Student: The target is a putative quinol monooxygenase from Bacillaceae. Its site is a largely helical surface with adjoining loops and a strand, and the binder is an antibody Fv.

Target sequence: MGPVIITAVLKAKQGNEQKLYEELIKVASASQQEEGCTQYRLHQSIEDGGLFVLYESYRDEESLQLHIDSPHYKGYRETIQHLIETREVHKLGQII

Starting Fv: VH: QVQLQESGPGLVKPSQTLSLTCSFSGFSLTEYITGVGWIRQPSGKGLEWLAYIVQLGYKLYNPSLKSRLTISKDTSKNQVSLKITSVTAADTAVYFCARQKKGAFRYWGQGTLVTVSS VL: DIQMTQSTSSLSASVGDRVTITCRASQRIHKALAWYQQKPGKAVKLLIYYASSLHSGVPSRFSGSGSGTDYTLTISSLQQEDFATYFCQQGYTDESTFGQGTKLEIK

How should I read the outcomes?

Tutor: Structures and outcomes alike are computed, with no experiment behind them. Each step is compared with the parent sequence, the best design so far. Numbering runs sequentially along each chain, not by an antibody scheme.

Student: What does heavy Y58N do to binding?

Tutor: Predicted binding becomes far weaker. Heavy Tyr58, in CDR-H2, lies against target Lys26 and Ser29, and with asparagine the Fv has no reliable placement. The small amide probably cannot cover this helix as the ring does.

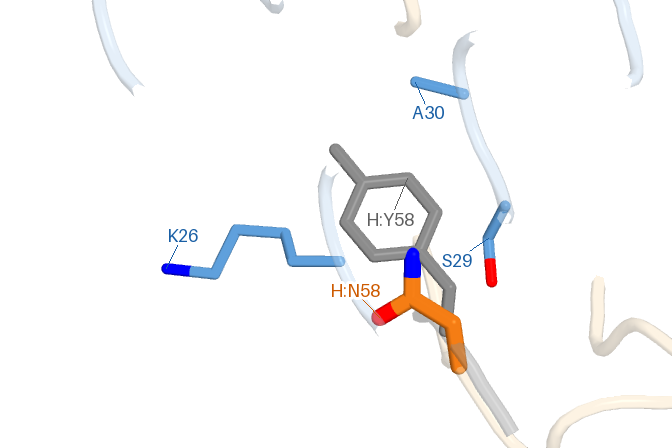
Heavy Y58N, with the old side chain gray, the new one orange, and target Lys26, Ser29 and Ala30 blue. Dashes in these pictures mark polar contacts in a single prediction; the text follows the consensus of the predictions, so the two can differ.

Student: Does heavy Y58Q + light H30I lose or gain affinity?

Tutor: It loses a great deal of predicted affinity, and the modelled complex is uncertain. The same tyrosine goes, along with light His30 of CDR-L1, which rests on target Leu66. Losing the tyrosine may be enough, but the two effects cannot be separated.

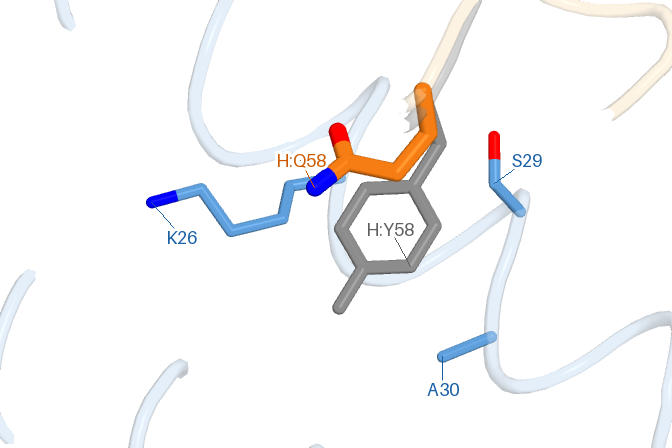
Heavy Y58Q beside target Lys26, Ser29 and Ala30.

Student: Is binding enhanced by light Y50F?

Tutor: No, it is predicted to be essentially unaltered, so tyrosine stays. Either ring at this CDR-L2 position leans on target Glu35, which suggests that the hydroxyl adds little.

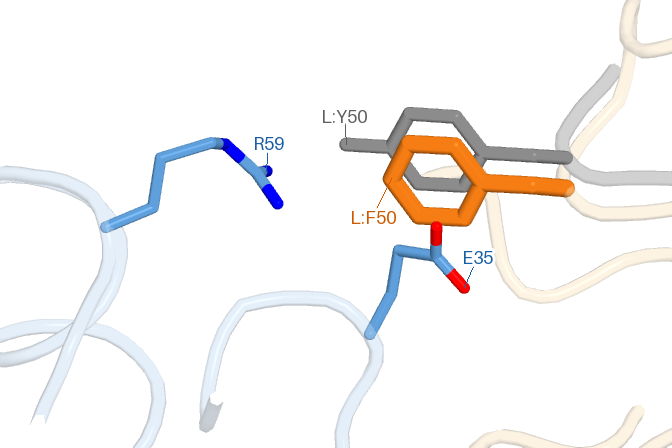
Light Y50F with target Glu35 and Arg59.

Student: What is the consequence of heavy Y32L?

Tutor: Computed binding becomes much weaker. Heavy Tyr32, in CDR-H1, sits against target Gln32 and hydrogen-bonds to the backbone of target Tyr40. Leucine yields no dependable pose, plausibly because it has neither the flat ring nor the hydroxyl to reach that strand.

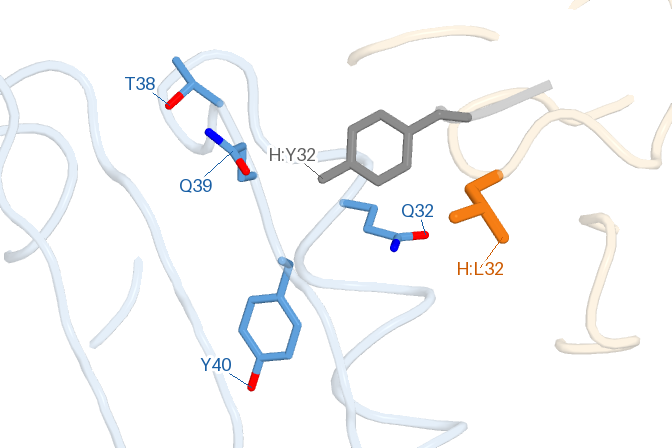
Heavy Y32L near target Gln32, Thr38, Gln39 and Tyr40.

Student: Does light D94R gain or lose affinity against the parent sequence?

Tutor: It is predicted to lose affinity. Light Asp94, in CDR-L3, only grazes target Ala30 and His72, and the arginine variant cannot be placed with confidence. Its bulk or reversed charge may be unwelcome, but these faint contacts do not explain the loss.

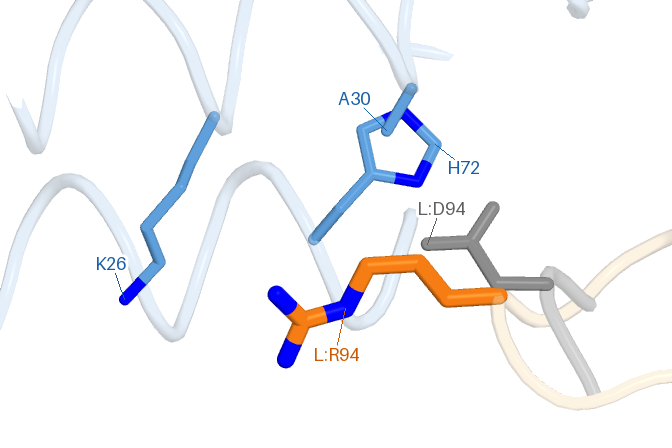
Light D94R with target Lys26, Ala30 and His72.

Student: Does heavy I33S enhance binding?

Tutor: Yes, modelled binding is enhanced, and the change enters the parent sequence. Heavy Ile33, in CDR-H1, simply rests against target Gln32. Serine hydrogen-bonds to that residue's backbone, while its own backbone bonds to target Gln33. A small polar residue seems to suit this polar end of the helix better than a branched hydrocarbon.

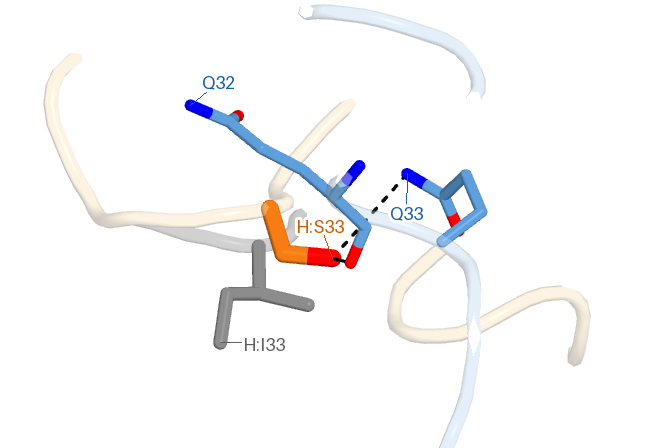
Heavy I33S beside target Gln32 and Gln33.

Student: How does heavy Y32H affect binding?

Tutor: Binding is predicted to weaken. Histidine still lies against target Gln32 and Gln39, and heavy Lys102 picks up contact with target Glu34, but the hydrogen bond to the target's Tyr40 backbone disappears. A ring apparently preserves the packing, while that bond needs tyrosine's reach.

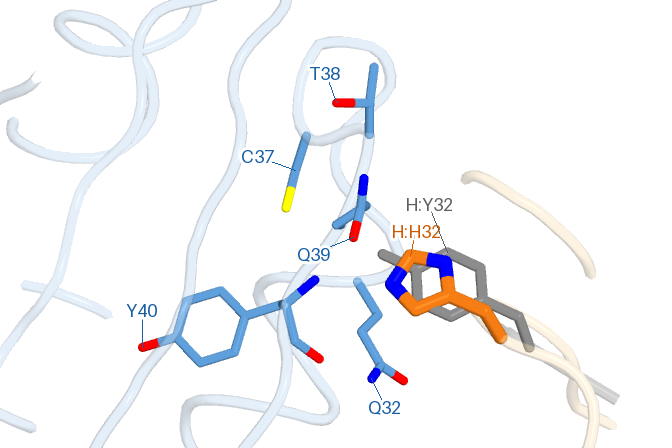
Heavy Y32H near target Gln32, Gln39 and Tyr40.

Student: Is affinity lost or gained with heavy Q100L?

Tutor: Predicted affinity is gained, and the change is kept. Heavy Gln100, in CDR-H3, hardly reaches target Gln33, whereas leucine settles against it. Heavy Leu56 also gains contact with target Ala28. The likely benefit is a closer fit, since even a polar glutamine offers methylene groups for leucine to cover.

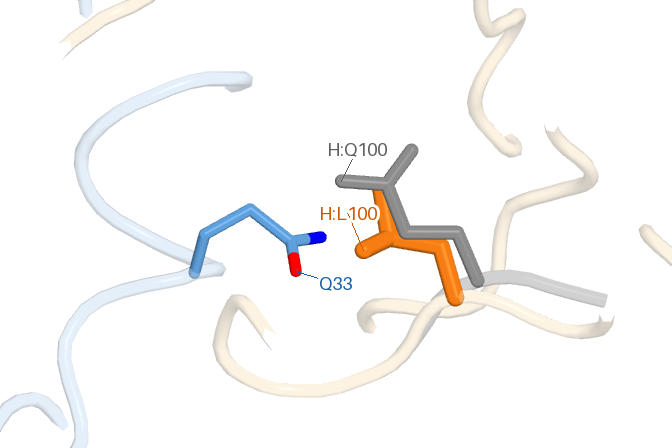
Heavy Q100L beside target Gln33.

Student: Is binding improved by heavy R106Y?

Tutor: No, computed binding is diminished. Heavy Arg106, in CDR-H3, brushes target Glu35, while tyrosine finds no lasting contact, and heavy Leu56 leaves target Ala28. Arginine may offer an attraction to the glutamate that works without close packing.

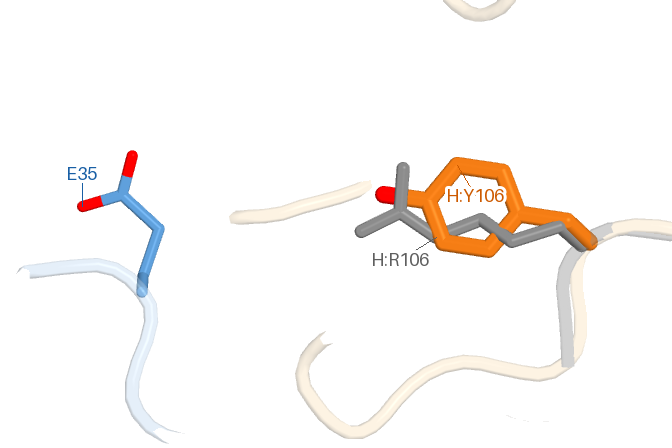
Heavy R106Y with target Glu35.

Student: What happens to binding with light H30F?

Tutor: It becomes weaker in the prediction. Histidine and phenylalanine both lie against target Leu66, so the contacts do not explain the difference. A more hydrophobic ring is not automatically a better neighbour for leucine.

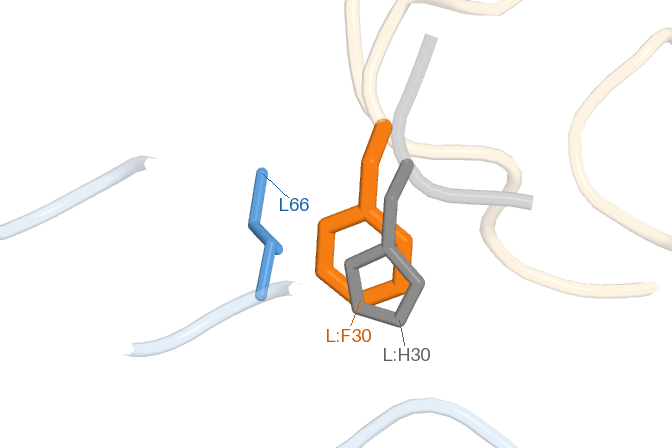
Light H30F beside target Leu66.

Student: Does light Y50I raise or lower affinity?

Tutor: It lowers the expected affinity. Isoleucine still meets target Glu35, though heavy Leu56 loses target Ala28. Since phenylalanine is tolerated here in an earlier parent sequence, a flat aromatic face probably fits better than a branched side chain.

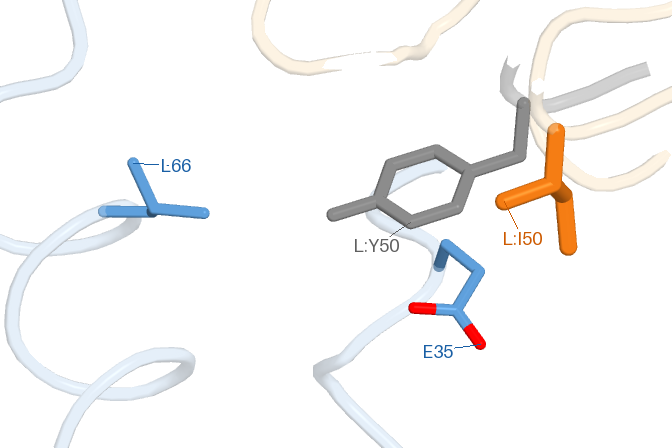
Light Y50I with target Glu35 and Leu66.

Student: Does heavy K102N + light D94E enhance binding?

Tutor: No, predicted binding is diminished. Heavy Lys102, in CDR-H3, hydrogen-bonds to the backbones of target Gln32, Glu34 and Cys37. Of these, asparagine reaches only Gln32. It retains the bond from its own backbone to target Gln33 but loses the packing against Gln33 and Glu34.

Light Glu94 sits more closely on target Ala30 than aspartate does, heavy Gly103 gains a backbone bond to target Gln33, and heavy Leu56 loses target Ala28. The likeliest cost is lysine's long reach to backbone carbonyls, though neither change is tested alone.

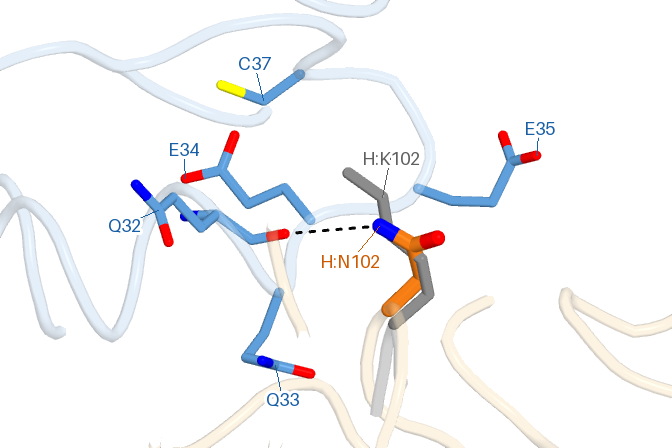
Heavy K102N near target Gln32, Gln33, Glu34 and Cys37.

Student: What consequence does heavy V54N + light S53K have?

Tutor: Predicted binding becomes far stronger, and both changes join the parent sequence. In CDR-H2, heavy Val54 only skims target Ser29 and Gln33, whereas asparagine hydrogen-bonds to Ser29. In CDR-L2, light Ser53 has no stable partner, whereas lysine forms a salt bridge with target Glu35.

Around them, heavy Gln55 gains a hydrogen bond to target Gln32, heavy Tyr58 reaches target Ile25, and light Asp94 settles on target Ala30. Packing is lost between heavy Ser33 and target Gln32, and between heavy Leu56 and target Ala28. Each change gives a polar target residue a complementary partner, but neither can be credited separately.

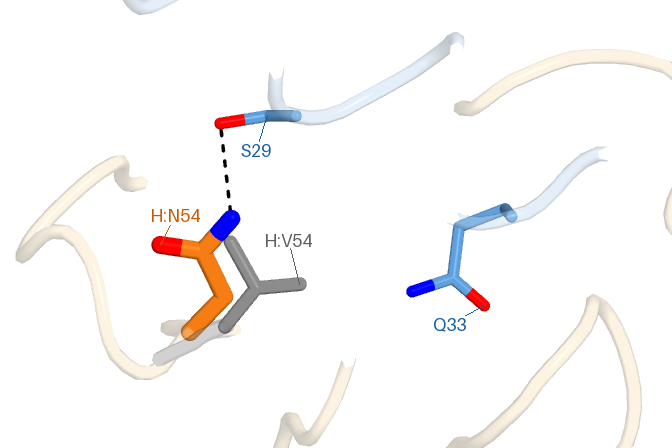
Heavy V54N beside target Ser29 and Gln33.

Student: Does heavy S33D lose or gain affinity?

Tutor: Neither, as far as the prediction shows, so serine stays. Aspartate keeps the bond from its backbone to target Gln33 and exchanges the hydrogen bond to target Gln32 for packing. Being small and polar may therefore matter more here than serine's particular bond.

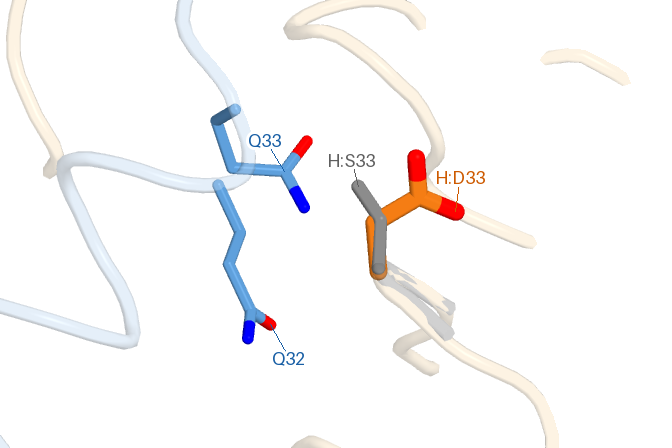
Heavy S33D beside target Gln32 and Gln33.

Student: Is binding enhanced by heavy Y58E?

Tutor: No, modelled binding is diminished. Glutamate still touches target Lys26 and Ser29 but gives up Ile25, and no salt bridge to the lysine appears. Heavy Leu100 also loses its packing with target Gln33, as does light Asp94 with target Ala30. Together with the asparagine and glutamine variants, this suggests that the helix favors a broad ring here.

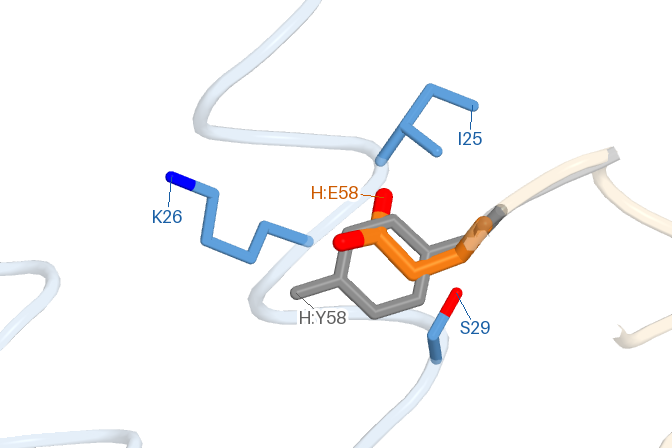
Heavy Y58E with target Ile25, Lys26 and Ser29.

Student: Which design comes out best overall?

Tutor: The one carrying heavy I33S + V54N + Q100L and light S53K, which is predicted to bind far better than the start, with a confidently modelled interface.

Its sequence: VH: QVQLQESGPGLVKPSQTLSLTCSFSGFSLTEYSTGVGWIRQPSGKGLEWLAYINQLGYKLYNPSLKSRLTISKDTSKNQVSLKITSVTAADTAVYFCARLKKGAFRYWGQGTLVTVSS VL: DIQMTQSTSSLSASVGDRVTITCRASQRIHKALAWYQQKPGKAVKLLIYYASKLHSGVPSRFSGSGSGTDYTLTISSLQQEDFATYFCQQGYTDESTFGQGTKLEIK

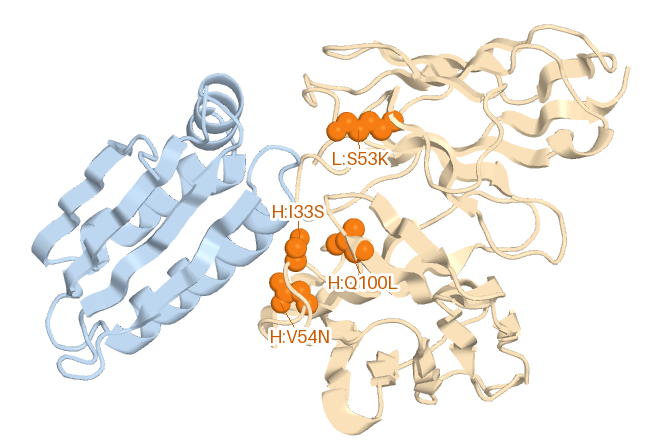
The whole final complex, with the target pale blue, the binder pale orange, and side chains that differ from the start as orange spheres.

Student: What does this target want from a binder?

Tutor: The predictions favor a binder that covers the target helix from Ile25 to Gln33 and hydrogen-bonds to the backbone at its end and beyond. That means tyrosine at heavy 32 to reach target Tyr40, a broad ring such as tyrosine at heavy 58, a small polar residue at heavy 33, and leucine at heavy 100 against target Gln33. On the evidence of paired changes, they also favor lysine at heavy 102 for the backbone carbonyls, asparagine at heavy 54 for target Ser29, and lysine at light 53 for target Glu35. That glutamate also appears to suit an aromatic ring at light 50 and arginine at heavy 106.

They disfavor shorter or non-aromatic replacements at heavy 32 and 58, isoleucine at heavy 33 or light 50, tyrosine at heavy 106, phenylalanine at light 30, arginine at light 94 and, probably, shortening heavy Lys102.